User: The target is a kinesin light chain-like protein from Paramuricea clavata, possibly a single domain of it, and the binder is an antibody Fv.

Target: MNDYKSALESHQHALQIRLKLFGEDHSDTAANYDNIGDTQHEMKDYKSALESKQKALQIRLKLFEEGHSDTATVEVMTAFQLHNT

Starting design: VH: EVQLQESGPSLVKPSQTLSLTCSVTGDSVSRNAWSWIRKFPGNKLEYMGYIFNNGDTAYHPSLKSRISITRDTSKNQYYLQLNSVTTEDTATYYCARADGEYWGQGTSVTVSS VL: DIVLTQSPATLSVTPGDSVSLSCRASQSVYDGLHWYQQKSHESPRLLIKYISTLESGIPSRFSGSGSGTDFTLSINSVETEDFGMYFCQQLDEIIATFGGGTKLEIK

A model of the two together, with the target as the first chain:
């Protein structure tokens, strides 16, 4: 099913759960912002998509600076690649 | 490395209060949410509740009248208090970070006369 | 409340077999479906989060799939260290719930 509006609402619901349980500074929360940005991109809302992707990048950069995982390095490179498309 | 360790009594009498401590190292109890989970005889798992980064709590509805989860940020510990226990509260108790990534080793608690 | 029903309750296999473990939800779950392994005398270990995302350090023979109410954990070529309990967990609500578990045992 390609109902992007419904998918966006589902991602936003999931974000509320992740924010409550994990907070903003968590890799799962960053991934959720990526999903929101991907959906906004499919809806052709490119300004919102960029803002969502930038939020994900901001979180991943903070996690990398705190040394929480090597996974943050890979996710930062992925977000950088998306920003340049 | 994040590590969690449960401590407390292994035997509690019916009608008493069960009190457990989770000591956390490698992370802060004032960040993320932290949970208590228990495993009953027969391998059933139950989330008991959470303490969130701001100190608010959420509890399983069946426990809401008897449970309290608190923390001491200066000791980097969080606590379970379960009032008015019965033999049905016999279980292995785990503390865990809410994302499921890190668990304590578990502590076995028997409620018996 | 979202009830998770796991089947079978016990699955007896020989090392090298490939298996699938089922988790069925009482209502639709978006992406908050996770899988844990628990061996005797150990704490639960997160294997897969968000239906299909393999946790770091988990062997690639594990995979997850499904949507809506039907979810599957697959183990391709079971190894001796894989025997134990497997639980699904939903986190589509603040208070999570677990399935009843599937015991994977040596035949």

Where do they meet?

Reply: At a mostly helical site, where the target's hydrophobic Ile17, Leu21 and Phe22 lie beside its charged Arg18, Lys20 and Asp28. All structures and outcomes here are model predictions, not experimental results. Binder residues carry HC or LC for the heavy or light chain, and unprefixed residues are the target's. Numbering runs sequentially along each chain.

User: What happens in the first trial, HC A33R/LC D31A?

Reply: HC Ala33, in CDR-H1, rests against Leu21, and their backbones share a hydrogen bond. LC Asp31, in CDR-L1, forms a salt bridge with Arg18. The variant badly underperforms the starting design in silico and has no reliable pose. Arginine may crowd Leu21, while alanine cannot pair with Arg18, so either mutation could be responsible.

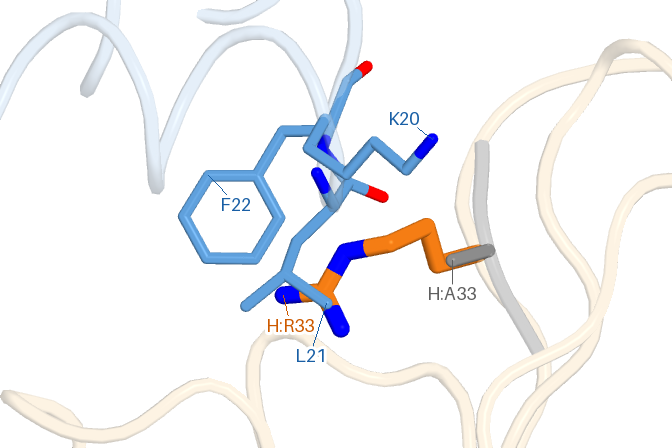
HC A33R overlaid on the earlier pose near Lys20, Leu21 and Phe22, with the old side chain gray, the new one orange and target residues blue. The close-ups each come from a single predicted structure, whose polar contacts are dashed; the discussion ignores those that don't recur across predictions.

User: What about HC F52Y/LC L91Y?

Reply: HC Phe52, in CDR-H2, lies against Lys20 and Leu21, and LC Leu91, in CDR-L3, also meets Leu21. By the model, this variant is less likely to bind, so the starting design remains the current lead. Its placement is uncertain, though the larger tyrosines may fit poorly around Leu21.

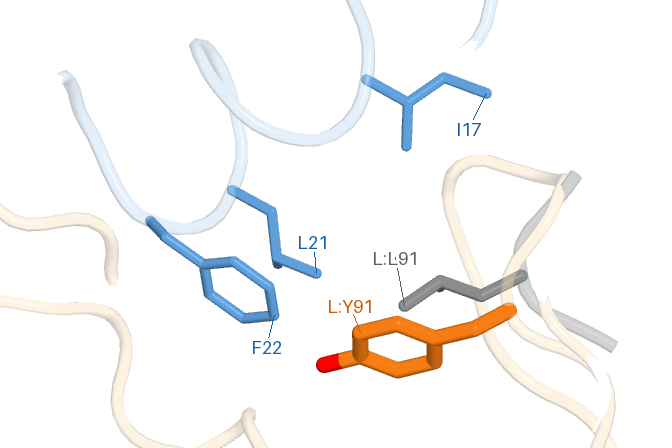
LC L91Y beside the target's Ile17, Leu21 and Phe22.

User: How does LC Y30G/L91Q fare?

Reply: LC Tyr30, in CDR-L1, contacts Ser10 and His11 and hydrogen-bonds to the latter, while LC Leu91 touches Leu21. The pair is predicted to be advantageous and is carried forward. LC Gly30 only grazes Ser10, and LC Gln91 meets both Leu21 and Phe22. Elsewhere, HC Phe52 loses contact with Leu21, and the hydrogen bonds from HC Ala33 to Leu21 and HC Asp99 to His26 disappear. Glutamine's flexible reach may help, but the contacts do not fully explain the gain.

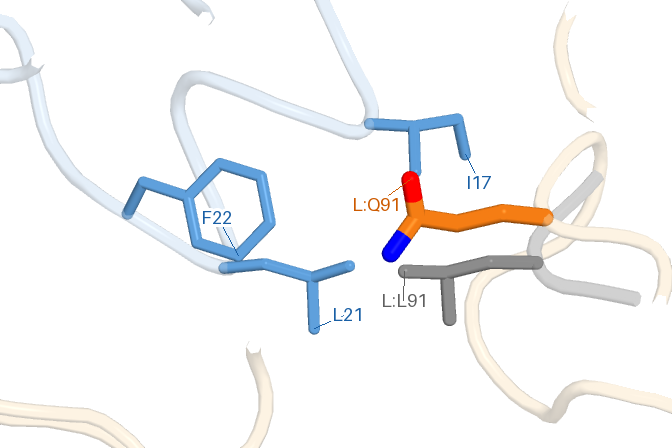
LC L91Q with the target's Ile17, Leu21 and Phe22.

User: And HC N53L/LC D92M?

Reply: HC Asn53, in CDR-H2, has no consistent partner, and LC Asp92, in CDR-L3, makes a backbone hydrogen bond to His13. These mutations are expected to enhance affinity, and the variant becomes the current lead. HC Leu53 settles against Phe22. LC Met92 keeps the backbone bond and adds packing against His13 and Ala14. Both probably bury more nonpolar surface, though their shares cannot be separated.

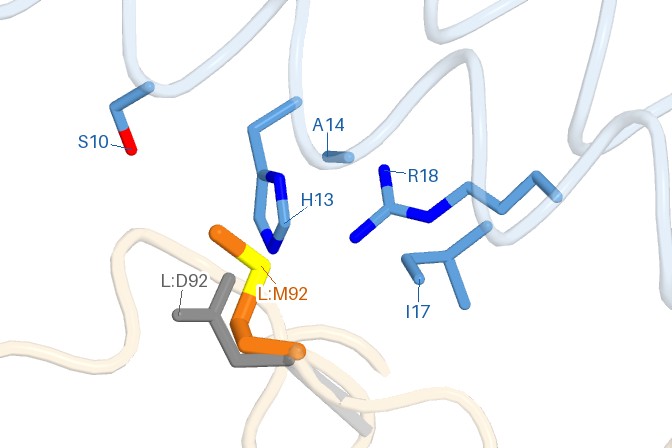
LC D92M near the target's Ser10, His13, Ala14 and Ile17.

User: What does HC Y50W/LC Y50N do?

Reply: HC Tyr50, in CDR-H2, sits against Leu21. LC Tyr50, in CDR-L2, lies across Arg18 and Asp28 and hydrogen-bonds to Asp28. The change is predicted to destabilize the complex greatly. HC Trp50 still meets Leu21, but LC Asn50 offers only a hydrogen bond to Arg18. Losing the ring's packing and the bond to Asp28 is a plausible cause, although tryptophan's bulk may contribute.

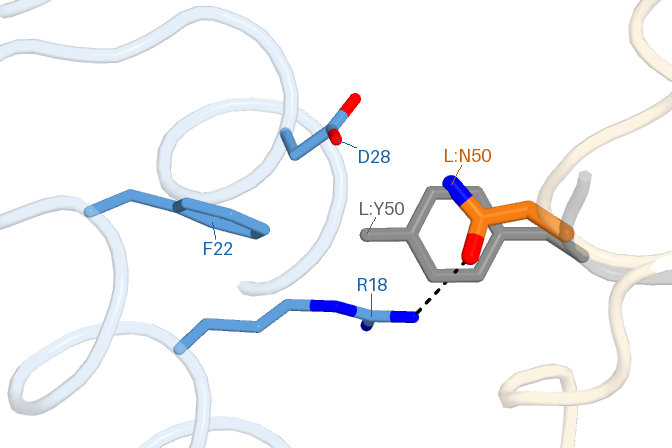
LC Y50N facing the target's Arg18, Phe22 and Asp28.

User: What comes of LC Y50G/I94V?

Reply: LC Tyr50 covers Arg18 and Asp28, and LC Ile94, in CDR-L3, leans on Ile17 and Lys20. In silico, the variant underperforms the current lead by a wide margin. LC Gly50 makes no lasting contact, and LC Val94 only brushes Ile17. Shrinking both side chains probably leaves two parts of the interface underfilled.

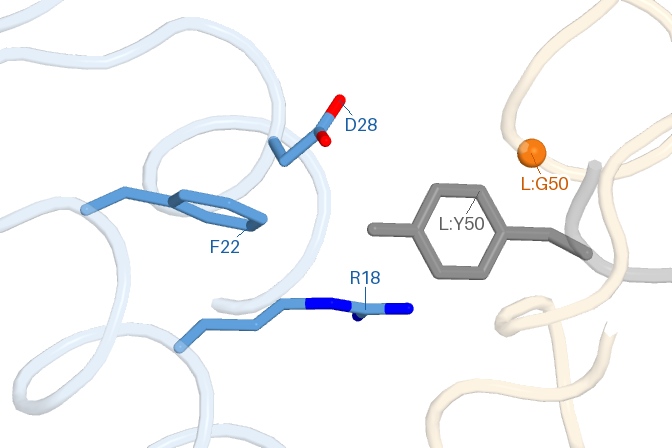
LC Y50G with the target's Arg18, Phe22 and Asp28.

User: How about HC A33S/LC I94L?

Reply: HC Ala33 touches Leu21, and LC Ile94 touches Ile17 and Lys20. Together the mutations are predicted to stabilize the complex, and both join the current lead. HC Ser33 keeps the packing and hydrogen-bonds to the Leu21 backbone. LC Leu94 retains both partners, and HC Asp56 gains a salt bridge with Lys20. Serine seems to add a polar contact with little bulk, though leucine's different branching may also matter.

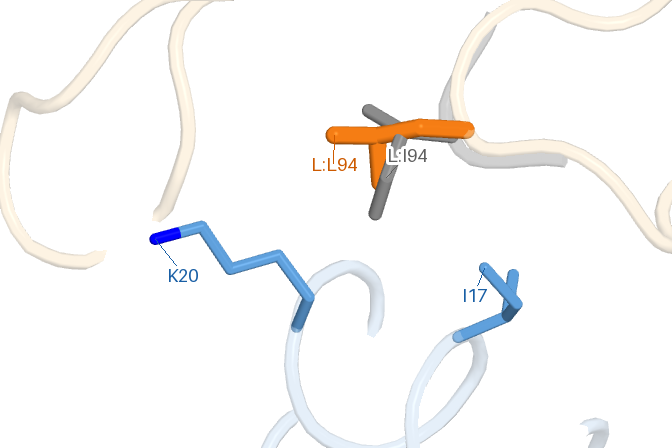
LC I94L beside the target's Ile17 and Lys20.

User: What follows from HC F52L/D99E?

Reply: HC Phe52 spans Lys20 and Leu21, and HC Asp99, in CDR-H3, contacts Phe22. The pair is predicted to be tolerated, with no clear gain, so the current lead stays. HC Leu52 holds only Leu21, and the HC Asp56 salt bridge is lost. The longer HC Glu99 keeps Phe22 and reaches His26 with a hydrogen bond. The gains and losses may cancel.

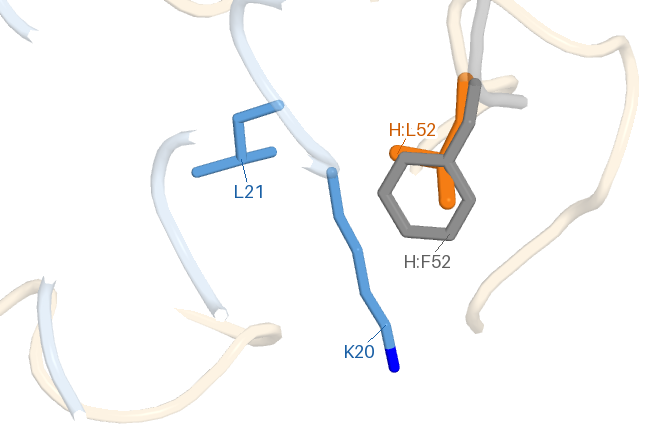
HC F52L next to the target's Lys20 and Leu21.

User: And HC L53Y/LC Q91L?

Reply: In the current lead, HC Leu53 rests on Phe22 and LC Gln91 on Leu21. This combination is expected to reduce affinity sharply. HC Tyr53 contacts Leu21, Phe22 and Gly23 and hydrogen-bonds to the Leu19 backbone, while LC Leu91 merely skims Ile17. Lost light-chain packing on Leu21 may outweigh the tyrosine's additions. More contacts at one position need not improve the whole.

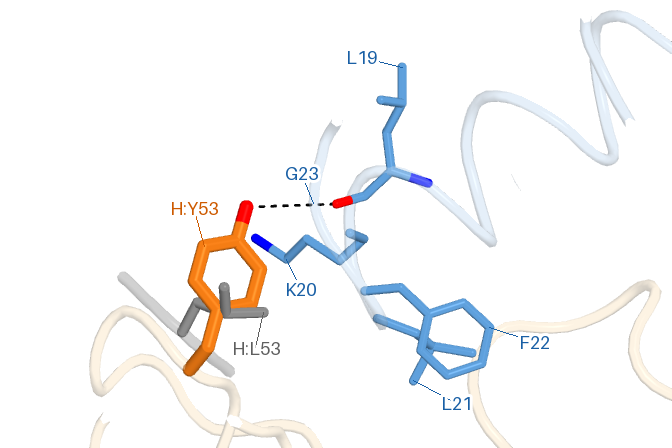
HC L53Y near the target's Leu19, Leu21, Phe22 and Gly23.

User: Where does HC F52Q/LC G32Q land?

Reply: HC Phe52 lies along Lys20 and Leu21, and LC Gly32, in CDR-L1, scarcely reaches Arg18. By the model, the variant is about as likely to bind as the current lead, which is retained. HC Gln52 only grazes Lys20, and the HC Asp56 salt bridge goes. LC Gln32 may compensate by touching Ala14 and hydrogen-bonding to Arg18.

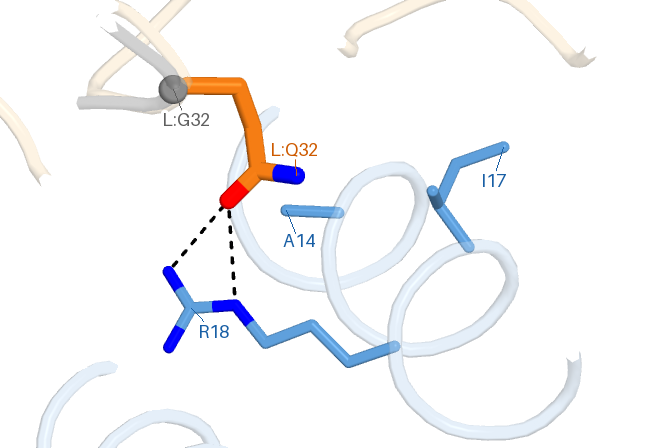
LC G32Q with the target's Ala14, Ile17 and Arg18.

User: What about HC S33N/LC K49Y?

Reply: HC Ser33 hydrogen-bonds to the Leu21 backbone, and LC Lys49, a framework residue, forms a salt bridge with Asp28. The mutations are predicted to be severely damaging. No dependable pose emerges, so any explanation is tentative: tyrosine lacks the charge that complements Asp28, and asparagine may be too large beside Leu21.

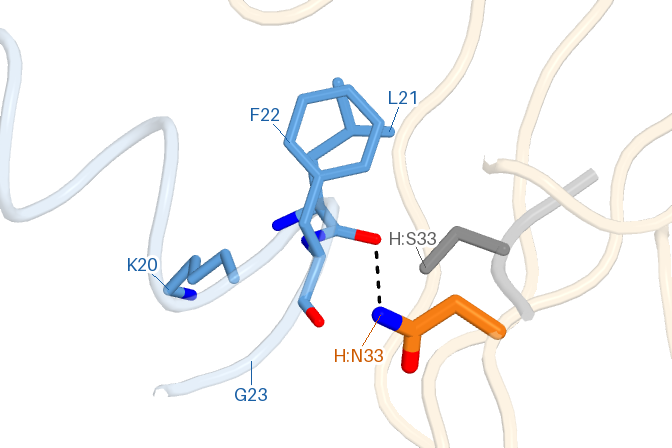
HC S33N near the target's Lys20, Leu21, Phe22 and Gly23.

User: How does LC Y50W/L94M do?

Reply: LC Tyr50 packs against Arg18 and Asp28, hydrogen-bonding to the latter, and LC Leu94 meets Ile17 and Lys20. The model makes this variant far less likely to bind. LC Trp50 preserves the packing but not the hydrogen bond. LC Met94 keeps its partners and adds Leu21, while LC Met92 loses Ala14. This suggests that tyrosine's hydroxyl matters as well as its ring, although the methionine's effect is not isolated.

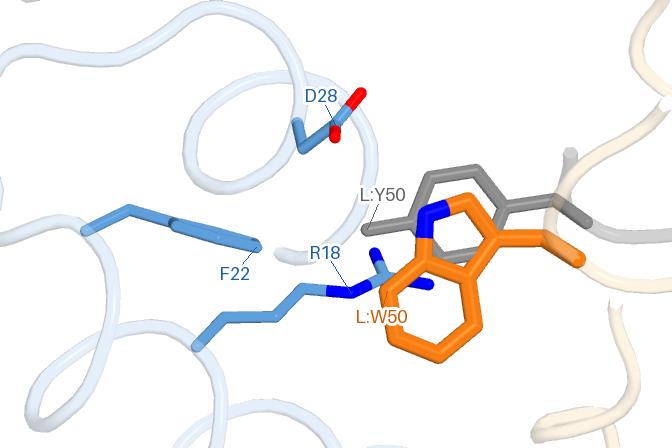
LC Y50W beside the target's Arg18, Phe22 and Asp28.

User: And LC K49H/E93I?

Reply: LC Lys49 pairs with Asp28, whereas LC Glu93, in CDR-L3, has only a glancing contact with Ile17. The change is expected to reduce affinity substantially. LC His49 hardly reaches Asp28, and LC Ile93 remains marginal. LC Met92 also loses Ala14, and LC Leu94 loses Lys20. Histidine is shorter than lysine and mostly neutral, so the missing salt bridge is a likely contributor.

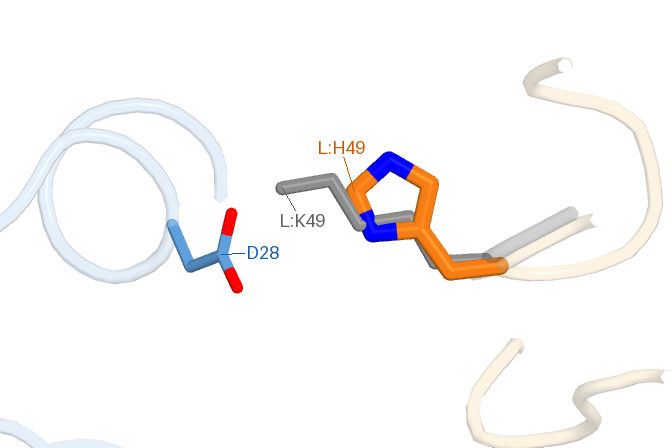
LC K49H opposite the target's Asp28.

User: What happens with HC S33A/L53N?

Reply: HC Ser33 touches Leu21 and bonds to its backbone, and HC Leu53 contacts Phe22. With both starting residues restored, the variant underperforms in silico. HC Ala33 keeps the packing without the hydrogen bond, and HC Asn53 finds no stable partner. At least one of the two lost interactions therefore seems useful.

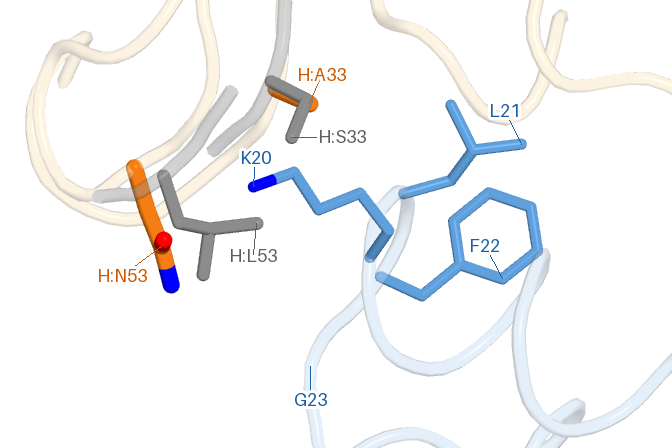
HC S33A/L53N around the target's Lys20, Leu21, Phe22 and Gly23.

User: And with HC S33A/LC Q91L?

Reply: HC Ser33 and LC Gln91 both engage Leu21. Reverting them is predicted to destabilize the complex greatly. HC Ala33 again lacks the hydrogen bond, and LC Leu91 only brushes Ile17 and Leu21. HC Leu53 also loses Phe22, and HC Asp56 loses its salt bridge. The previous trial shares HC S33A and falls less far, which suggests that LC Gln91 matters, perhaps by helping both chains sit against the target.

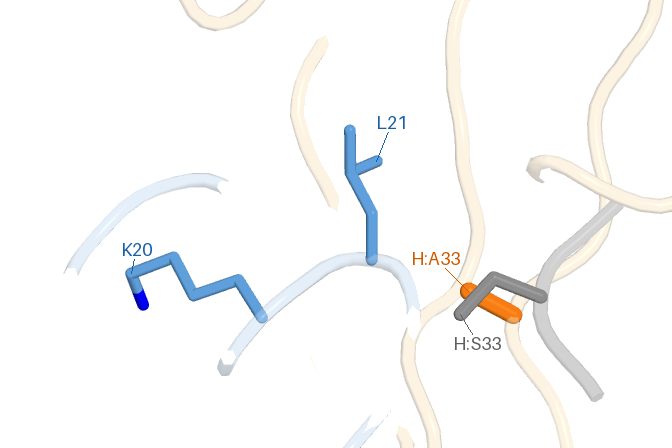
HC S33A beside the target's Lys20 and Leu21.

User: What does HC S33D/LC G32A give?

Reply: HC Ser33 bonds to the Leu21 backbone, and LC Gly32 lies at the edge of Arg18. The pair is predicted to be highly damaging, and the binder cannot be placed with confidence. Burying aspartate's charge beside Leu21 could be costly, though an effect of alanine's added methyl cannot be excluded.

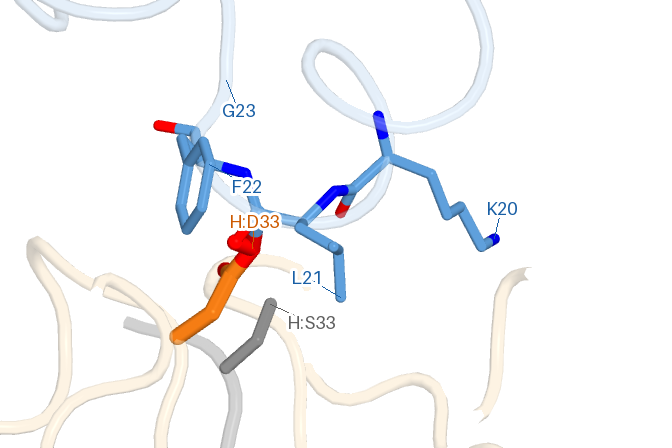
HC S33D with the target's Lys20, Leu21, Phe22 and Gly23.

User: How about HC S33G/LC G32T?

Reply: HC Ser33 provides packing and a hydrogen bond at Leu21, while LC Gly32 just skims Arg18. This variant heavily underperforms in silico. HC Gly33 makes a backbone bond to Leu21 but no longer packs there, and LC Thr32 adds little at Arg18. HC Ala98 and HC Asp99 gain contacts, yet HC Asp56 loses Lys20 and LC Met92 loses Ala14. Glycine may leave a gap or loosen the loop, but these mixed changes do not clearly explain so large a drop.

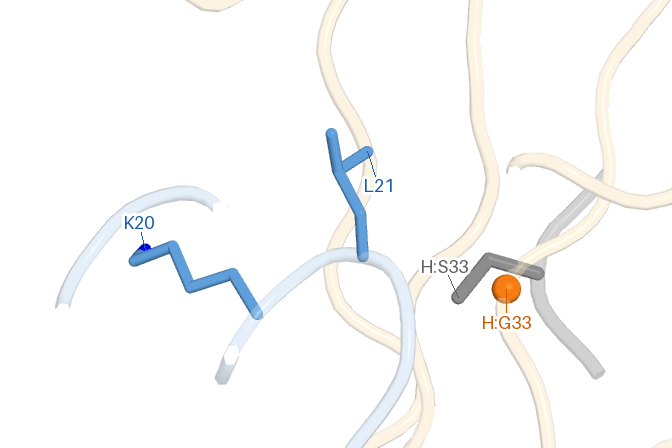
HC S33G next to the target's Lys20 and Leu21.

User: Which design is best overall?

Reply: It is the current lead, carrying HC A33S/N53L and LC Y30G/L91Q/D92M/I94L. It far outperforms the starting design in silico, and its interface is confidently predicted.

Final design: VH: EVQLQESGPSLVKPSQTLSLTCSVTGDSVSRNSWSWIRKFPGNKLEYMGYIFLNGDTAYHPSLKSRISITRDTSKNQYYLQLNSVTTEDTATYYCARADGEYWGQGTSVTVSS VL: DIVLTQSPATLSVTPGDSVSLSCRASQSVGDGLHWYQQKSHESPRLLIKYISTLESGIPSRFSGSGSGTDFTLSINSVETEDFGMYFCQQQMELIATFGGGTKLEIK

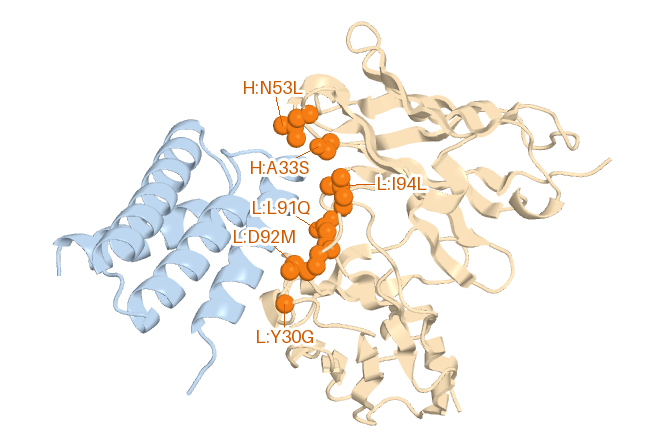
The final complex, with the target pale blue, the binder pale orange and side chains that differ from the start as orange spheres.

User: What does this target want from a binder?

Reply: Mutations come in pairs throughout, so single-position preferences are inferences. The predictions favor enclosing Leu21 with a small hydrogen-bonding HC Ser33, an aromatic HC Tyr50 and a flexible LC Gln91. Around that core, they favor nonpolar side chains: HC Leu53 on Phe22, LC Met92 on Ala14, and LC Leu94 on Ile17 and Lys20. At the charged patch, they favor acidic LC Asp31 for Arg18, basic LC Lys49 for Asp28, and LC Tyr50, whose ring covers both while its hydroxyl can bond to Asp28.

HC Phe52 and the HC Asp56 salt bridge appear more negotiable, at least when other contacts are gained. The predictions argue against large or charged residues or glycine at HC 33, returning LC 91 to leucine, replacing LC Tyr50, and removing either light-chain salt bridge.